# A nanobody against a GNAT family acetyltransferase

The starting design is a nanobody whose three binding loops, CDR1 to CDR3, rest against helices and loops of a GNAT family acetyltransferase from Lentilactobacillus kisonensis.

Target sequence: MKAPAFKEFTNQLDTVTTDGFIFEWQVNDPRERIVGLLIDGKVVGLVKFSREFSSRYNRIESIEVMKEYQGQGYGAMLMAFVMMDSFSNDGFEGFVALTSKSDGTENFYLHLGAKQRTKQLMIFDTEASQYVVSKYLPNGGIFK

Starting nanobody: EVQLVESGGGLVQAGGSLRLSCVASGIDIRNKYMAWYRQPPGNERDWVATIVGRLTMYADSVKGRFTVSRDNAKNTLYLQMNSLEPEDTATYYCWDFYRNIWGQGTLVTVSS

Folding the sequences together gives this model.
């Protein structure tokens, strides 16, 4: 398999078909960024996140992999991208946070190494993010 | 203009050491995702090492022998290569992930 490719779609959402995605993808806050995962030129997954400079972490707002591409680690690859971005910002040190819903998805994040800090808040610390990046983007992928 | 310039390559005996440098100009590489790749003669480019912030990662073939590092004040990426083997012979390139920019490369030849 070719290395995964990533592309920023924050201001180019009209060029990304929503066909095959259940969520309505849009930017609601100017700090938000949307990055897509491309397999063979097709966008198969999207992640929306923001860089929280006051507390020095990245926050994932939404993540979605197209149904026919689920179960292949692509969700973890999108998370790895956000973690890699966190490592690239001064003082963030790989920290990534998200709000979990108590519907079973928290088990996926816990398996990847997240720690649940409150009922709603899950955090990947430096070591957890290093593990995910090393496992799912060992050569970092390609940014288009 | 954004430019990456590698240096430090040369001829070295097996078991020897070299340190490669990659000087960036026109961009600030502080904490950014940077990597070293190498292209053996007649072969495709192979990933060698990655640095992003303080996170480093290595190809299995170089783990324990190569160390990637960065001097933010000099805007320079390094690759310290120890215990060199003839199979390490290649042109070595540094790479900026977000801009997809490559240097021109520096040749390392390891003789037995």
């Amino acid at each position: 398999m070719k290395a995964p490719a990533f592309k920023e779609f924050t201001n180019q959402l009209d060029t990304v078909t929503t066909d095959g995605f259940i969520f309505e993808w849009q930017v609601n806050d100017p700090r938000e960024r949307i990055v897509g995962l491309l397999i063979d030129g097709k966008v198969v997954g999207l992640v929306k996140f923001s860089r929280e400079f006051s507390s020095r972490y990245n926050r994932i707002e939404s993540i979605e992999v197209m149904k026919e591409y689920q179960g292949q680690g692509y969700g973890a690859m999108l998370m790895a991208f956000v973690m890699m971005d966190s490592f690239s910002n001064d003082g963030f040190e790989g920290f990534v946070a998200l709000t979990s819903k108590s519907d079973g998805t928290e088990n996926f994040y816990l398996h990847l190494g997240a720690k649940q800090r409150t009922k709603q808040l899950m955090i990947f610390d430096t070591e957890a993010s290093q593990y995910v990046v090393s496992k799912y983007l060992p050569n970092g992928g390609i940014f288009k | 203009e954004v430019q990456l310039v590698e240096s430090g390559g040369g001829l070295v005996q097996a078991g020897g050491s070299l340190r490669l440098s990659c000087v960036a100009s026109g961009i600030d590489i502080r904490n950014k995702y940077m990597a070293w790749y190498r292209q053996p003669p007649g072969n495709e480019r192979d990933w060698v090492a990655t640095i992003v912030g303080r996170l480093t990662m290595y190809a299995d073939s170089v783990k324990g022998r190569f160390t990637v590092s960065r001097d933010n004040a000099k805007n320079t990426l390094y690759l310290q290569m120890n215990s060199l083997e003839p199979e390490d012979t290649a042109t070595y390139y540094c790479w900026d992930f977000y801009r997809n920019i490559w240097g021109q490369g520096t040749l390392v030849t390891v003789s037995s």

All structures and binding effects here are computed predictions, with no experimental measurement behind them. Numbering runs sequentially along each chain and follows no antibody scheme.

The binder's CDR2 lies against the target's helical residues Phe87, Ser88, Gln130 and Val133. Binder Tyr33, Trp47 and Phe97 meet the target's tail, Pro138 to Phe143.

Each variant is compared with the baseline, the best design so far. Mutations are always in the binder, and the residues they touch are the target's.

## The helices and the edge of the tail

Problem: Met57 in CDR2 rests on Val133. Tyr98 in CDR3 touches Phe81 and Phe143 and hydrogen-bonds to Asp85. What do Met57→Thr and Tyr98→Met do?

Solution: They give a predicted loss, with no reliable placement on the target. Removing the tyrosine's ring and hydroxyl may contribute.

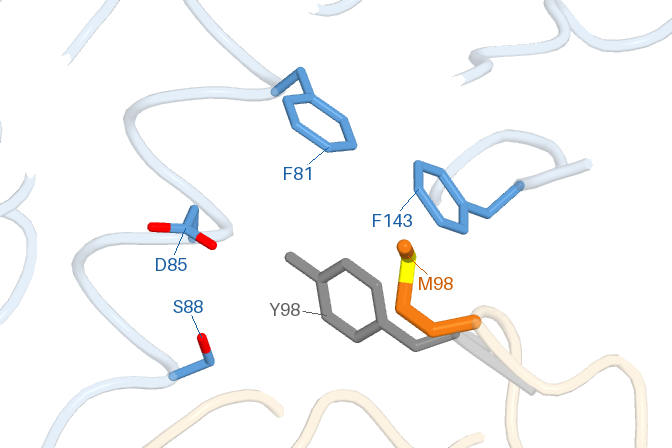
Tyr98→Met is overlaid on the baseline pose, with the old side chain gray, the new one orange, and target Phe81, Asp85 and Phe143 blue. The close-ups each come from a single predicted structure, whose polar contacts are dashed; some don't hold up in repeat predictions, and the text doesn't count them.

Problem: Asn31 in CDR1 meets Ser88, Gly53 grazes Phe87, and Leu55 lies against Phe87, Gln130 and Val133. How do Asn31→Arg, Gly53→Arg and Leu55→Phe fare?

Solution: The modelled interface deteriorates sharply, and its geometry becomes uncertain. Two long, charged side chains may be hard to accommodate.

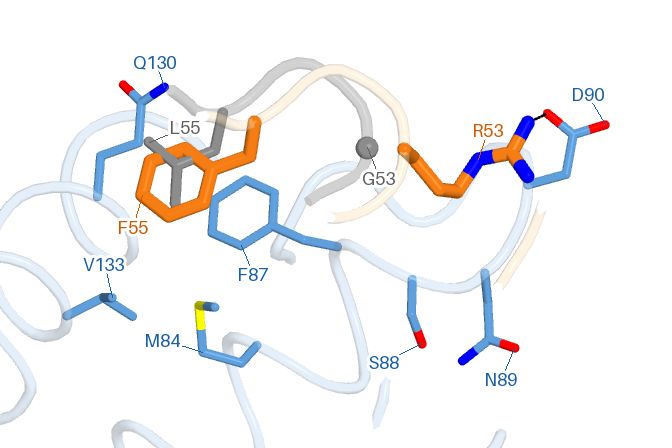
Leu55→Phe and Gly53→Arg appear with target Phe87, Gln130 and Val133.

Problem: What follows from Asn31→Tyr, Gly53→Val and Met57→Ile, at positions facing Ser88, Phe87 and Val133 respectively?

Solution: A large predicted loss follows, without a dependable pose. Branched valine may not suit the space or backbone shape that glycine allows.

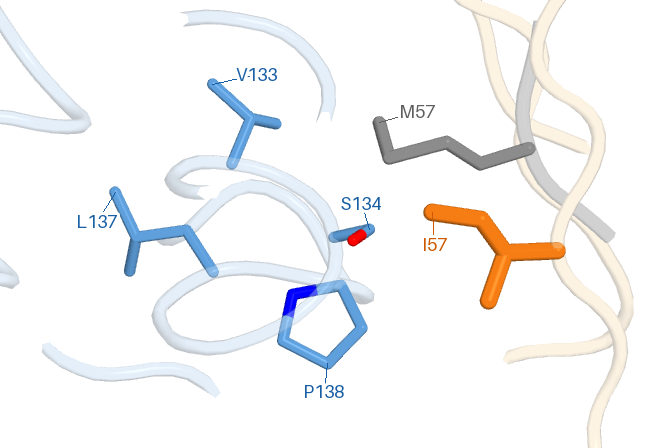
Met57→Ile is shown near target Val133, Leu137 and Pro138.

Problem: Lys32 brushes Ser88, Gly53 brushes Phe87, and Phe97 nestles against Phe81, Gly141, Ile142 and Phe143. What about Lys32→Arg, Gly53→Glu and Phe97→Trp?

Solution: The modelled interaction gets much weaker, and no clear pose emerges. All three residues grow, so crowding is plausible.

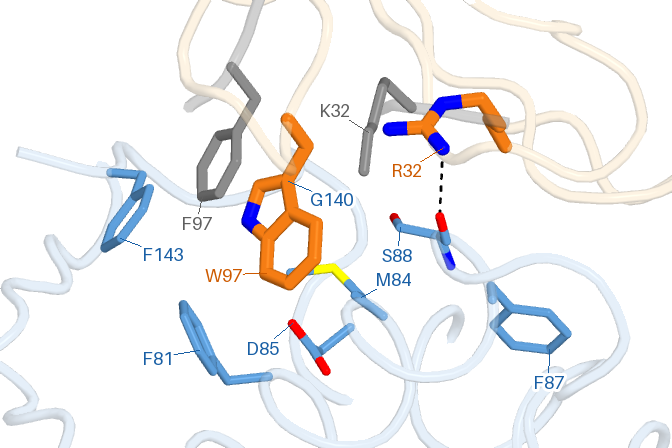
Phe97→Trp and Lys32→Arg appear with target Phe81, Ser88 and Phe143.

Problem: Gly53→Met adds a side chain beside Phe87, while Tyr98→Phe removes the hydroxyl that bonds to Asp85. How does the interface respond?

Solution: It deteriorates greatly in the model, leaving the contacts uncertain. Either the added bulk or the missing bond could be responsible.

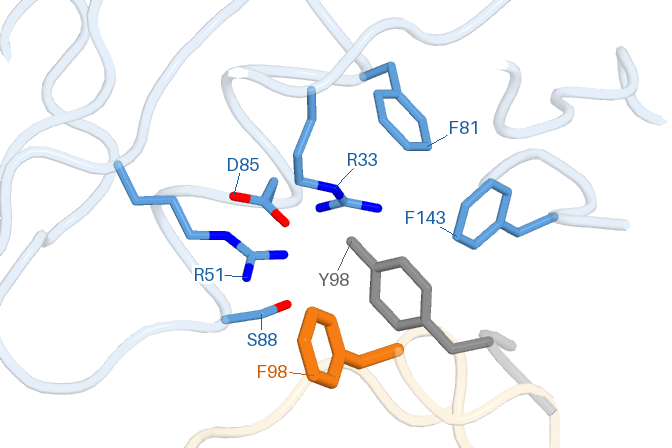
Tyr98→Phe is drawn with target Phe81, Asp85 and Phe143.

## Aromatic contacts along the tail

Problem: Leu55 touches Phe87, Gln130 and Val133, while Phe97 and Tyr98 share Phe81 and Phe143. What comes of Leu55→Phe, Phe97→Tyr and Tyr98→Phe?

Solution: The predicted loss is large, with no trustworthy placement. Keeping rings in CDR3 is apparently not enough.

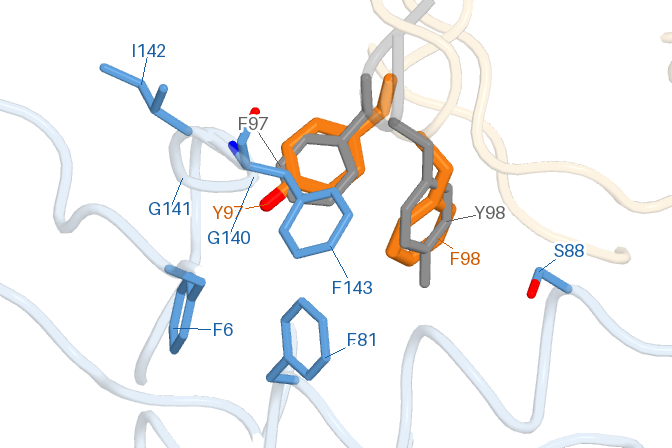
Phe97→Tyr and Tyr98→Phe appear beside target Phe81, Ile142 and Phe143.

Problem: Tyr33 rests on Met84 and Gly140 and hydrogen-bonds to the backbone of Asn139 and Gly140. What if Tyr33→Leu joins Leu55→Ser, beside Phe87, and Tyr98→Trp, beside Phe143?

Solution: The modelled interaction becomes far weaker, and the pose is unresolved. Leucine's side chain cannot hydrogen-bond and serine offers little nonpolar surface, so both may contribute.

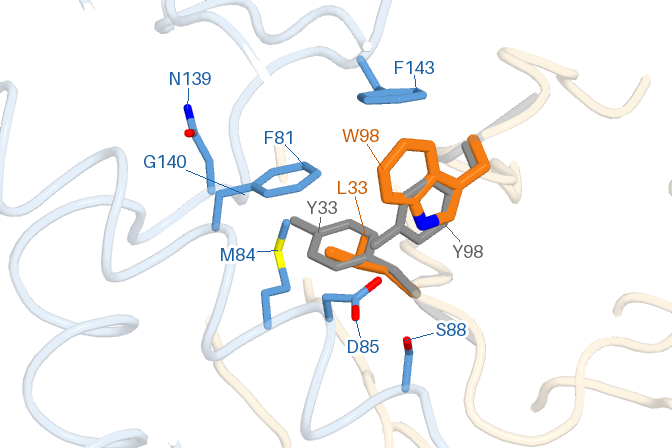
Tyr98→Trp and Tyr33→Leu are overlaid on the baseline pose near target Met84, Gly140 and Phe143.

Problem: Lys32 skims Ser88, Val52 sits against Phe87 and Ser88, and Tyr98 bonds to Asp85. How do Lys32→Ile, Val52→Trp and Tyr98→Met perform?

Solution: They bring a large predicted loss and no convincing pose. Tryptophan may be too big for valine's place against the helix.

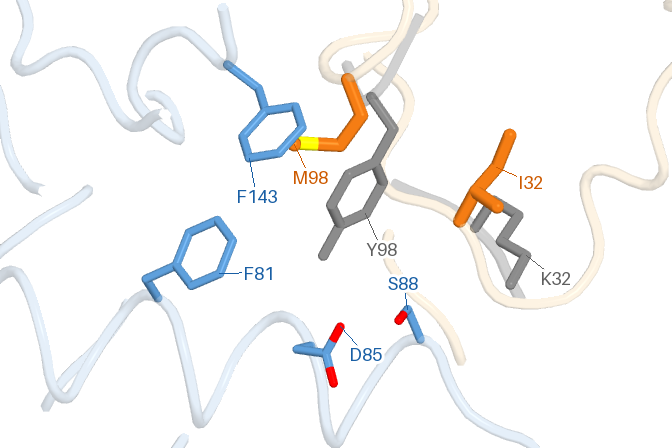
Tyr98→Met and Lys32→Ile are overlaid on the baseline pose near target Asp85, Ser88 and Phe143.

Problem: Val52→Leu lengthens a side chain at Phe87, while Phe97→Met and Tyr98→Phe alter two partners of Phe143. What results?

Solution: The modelled interface deteriorates markedly, and new contacts cannot be assigned. Nonpolar character alone seems insufficient at these positions.

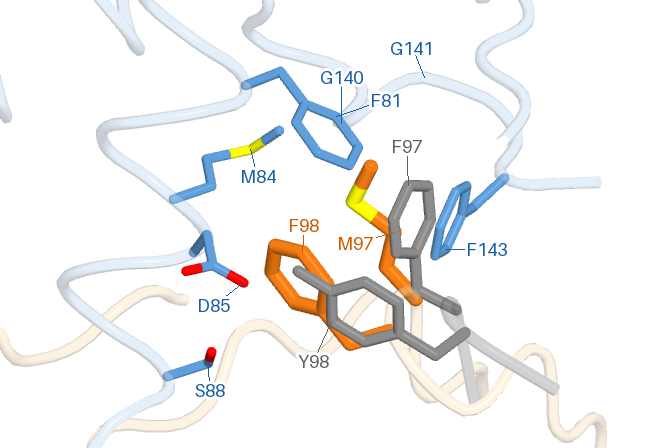
Phe97→Met and Tyr98→Phe appear with target Phe81, Asp85 and Phe143.

## Around the target's Met84 and Gly140

Problem: Tyr33 bonds to the tail's backbone, Trp95 grazes Gly141, and Phe97 lies along Gly141 to Phe143. What do Tyr33→Leu, Trp95→Gln and Phe97→Leu do?

Solution: The modelled interaction weakens, with no settled pose. Losing the hydrogen-bonding side chain at position 33 is one possible cause.

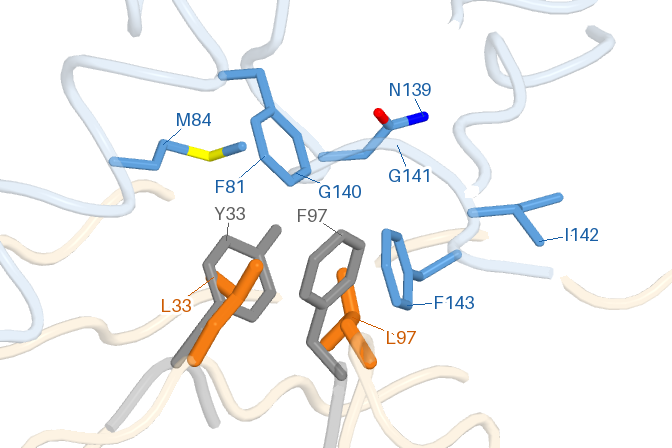
Phe97→Leu and Tyr33→Leu are shown with target Met84, Gly140 and Phe143.

Problem: Asn31 contacts Ser88, Gly53 borders Phe87, and Met57 covers Val133. Where do Asn31→Lys, Gly53→Met and Met57→Gly lead?

Solution: They lead to a large predicted loss and an uncertain placement. Every variant replacing Gly53 shares this outcome, which suggests that glycine matters, although none changes it alone.

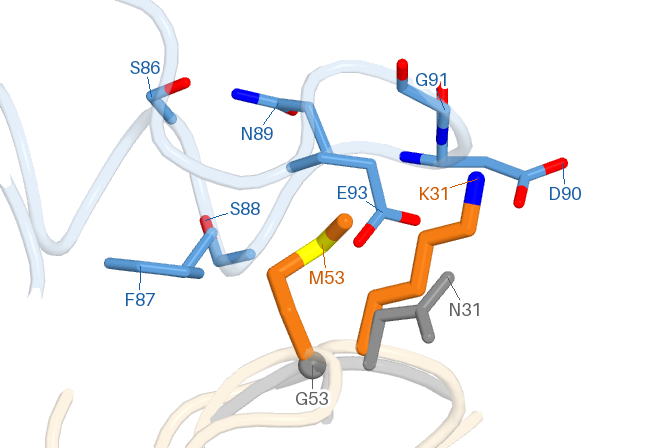
Asn31→Lys and Gly53→Met are overlaid on the baseline pose near target Phe87, Ser88 and Asp90.

Problem: Tyr33 spans Met84 and the tail's backbone, and Leu55 meets Phe87, Gln130 and Val133. What is the effect of Tyr33→Arg with Leu55→Phe?

Solution: The modelled interface improves, and this variant becomes the baseline. Binder Arg33 keeps the tyrosine's packing and its bonds to Asn139 and Gly140. Phe55 adds Met84 to leucine's contacts, while Tyr98 loses touch with Phe81. Fuller packing may explain the gain, but neither mutation is isolated, and Phe55 also occurs in losing variants.

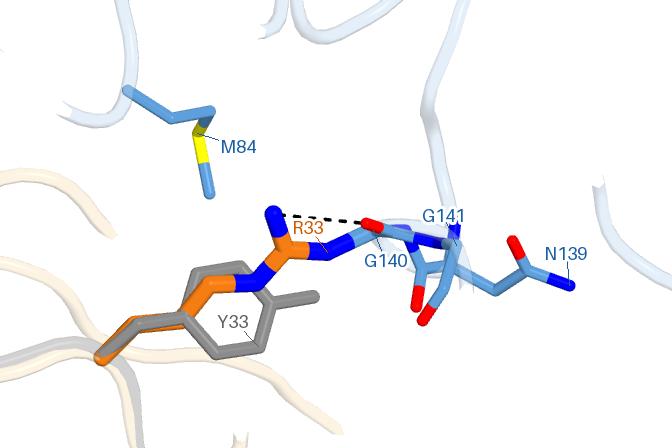
Tyr33→Arg appears with target Met84, Asn139 and Gly140.

## CDR3 and the tail's backbone

Problem: Binder Arg33 bonds to Asn139 and Gly140, Phe55 lies across the helices, and Tyr98 now rests only on Phe143. How do Arg33→Tyr, Phe55→Pro and Tyr98→Ile fare?

Solution: The predicted loss is large, and no reliable pose remains. Proline may distort CDR2 as well as remove the ring's packing.

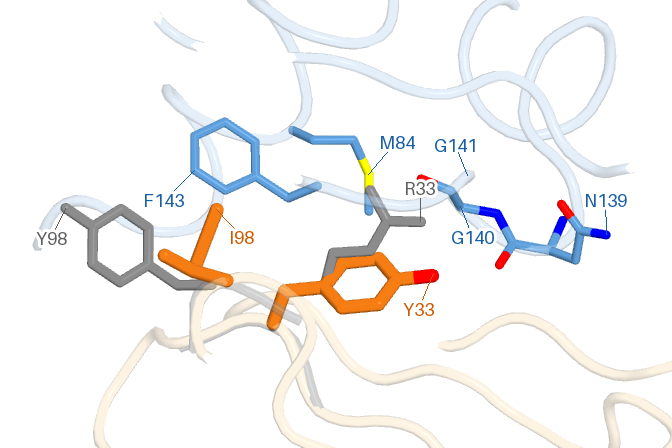
Arg33→Tyr and Tyr98→Ile are overlaid on the baseline pose near target Met84, Gly140 and Phe143.

Problem: Phe55 reaches Met84, Phe97 contacts Phe81 and Gly141 to Phe143, and Tyr98 touches Phe143. What happens with Phe55→Leu, Phe97→Leu and Tyr98→His?

Solution: The modelled interaction gets weaker. Leu55 gives up Met84, while His98 keeps Phe143. Leu97 rests on Gly140, which binder Arg33 no longer packs against, and forms a backbone-to-backbone hydrogen bond with Phe143. Binder Thr50 gains a bond to the Asn139 backbone, but the new bonds apparently do not offset the lost packing.

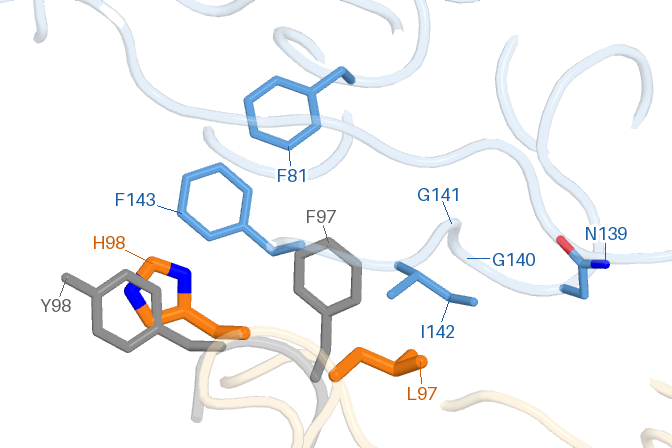
Phe97→Leu and Tyr98→His appear with target Phe81, Gly140 and Phe143.

Problem: Phe97 lies against Phe81 and the tail, and Asn100 just reaches Phe143. What do Phe97→Ile and Asn100→Thr bring?

Solution: The modelled interface deteriorates severely. Ile97 touches only Gly140, and Thr100 has no consistent partner. Isoleucine probably sacrifices the ring's contacts with little in return.

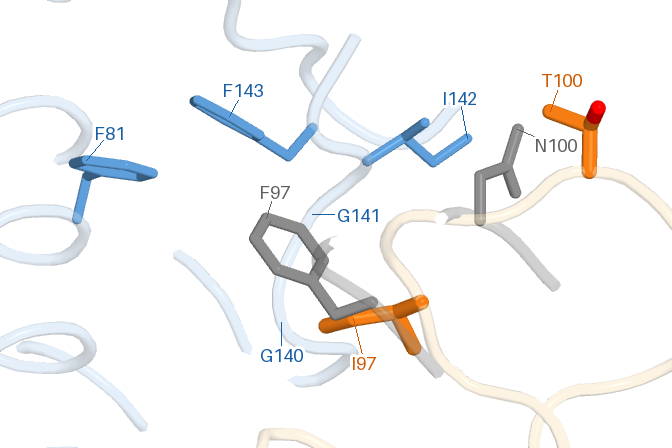
Phe97→Ile and Asn100→Thr are drawn with target Phe81, Gly140 and Phe143.

Problem: Binder Arg33 bonds to Asn139 and Gly140, Arg54 forms a salt bridge with Glu93, and Phe97 contacts Phe81 and the tail. What follows from Arg33→Gln, Arg54→Lys and Phe97→Asn?

Solution: The result is a predicted gain, and all three mutations are kept. Gln33 retains Met84 and Gly140, bonding only to the latter's backbone. Lys54 scarcely reaches Glu93, and binder Met57 gains contact with Met84. Asn97 trades ring packing for hydrogen bonds to the backbone of Gly141 and Phe143. A small amide plausibly suits that backbone, though the credit belongs to the combination.

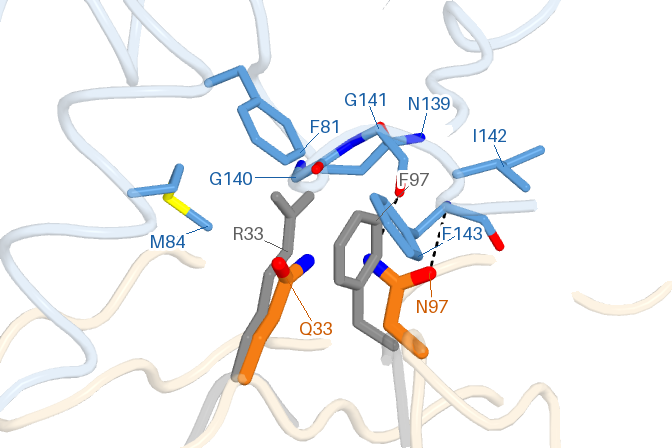
Arg33→Gln and Phe97→Asn appear with target Met84, Gly140, Gly141 and Phe143.

## The whole interface

The best design carries Tyr33→Gln, Arg54→Lys, Leu55→Phe and Phe97→Asn. It shows a large predicted gain over the start, and its interface is modelled with moderate confidence.

Final nanobody: EVQLVESGGGLVQAGGSLRLSCVASGIDIRNKQMAWYRQPPGNERDWVATIVGKFTMYADSVKGRFTVSRDNAKNTLYLQMNSLEPEDTATYYCWDNYRNIWGQGTLVTVSS

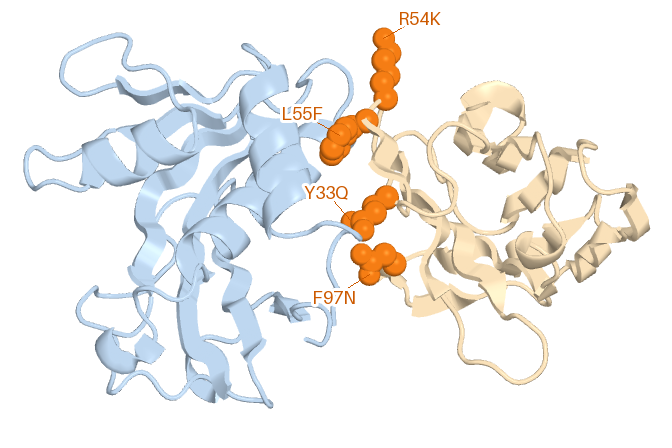
The whole complex shows the target in pale blue, the binder in pale orange, and side chains that differ from the start as orange spheres.

Against the target's helices, the predictions favor nonpolar packing. Binder Val52, Phe55 and Met57 together cover target Met84, Phe87 and Val133, with binder Asn31 alongside at target Ser88.

Along the tail, they favor side chains that can hydrogen-bond to backbone, such as glutamine or arginine at binder position 33 and asparagine at 97. Binder Trp47, Trp95 and Tyr98 add aromatic packing on target Pro138, Ile142 and Phe143. The salt bridge to target Glu93 appears dispensable in this combination.

The predictions disfavor variants that replace binder Gly53 or Tyr98, enlarge Val52, put leucine at 33, or exchange Phe97 for another hydrophobic residue. Because every variant combines mutations, each of these preferences remains an inference.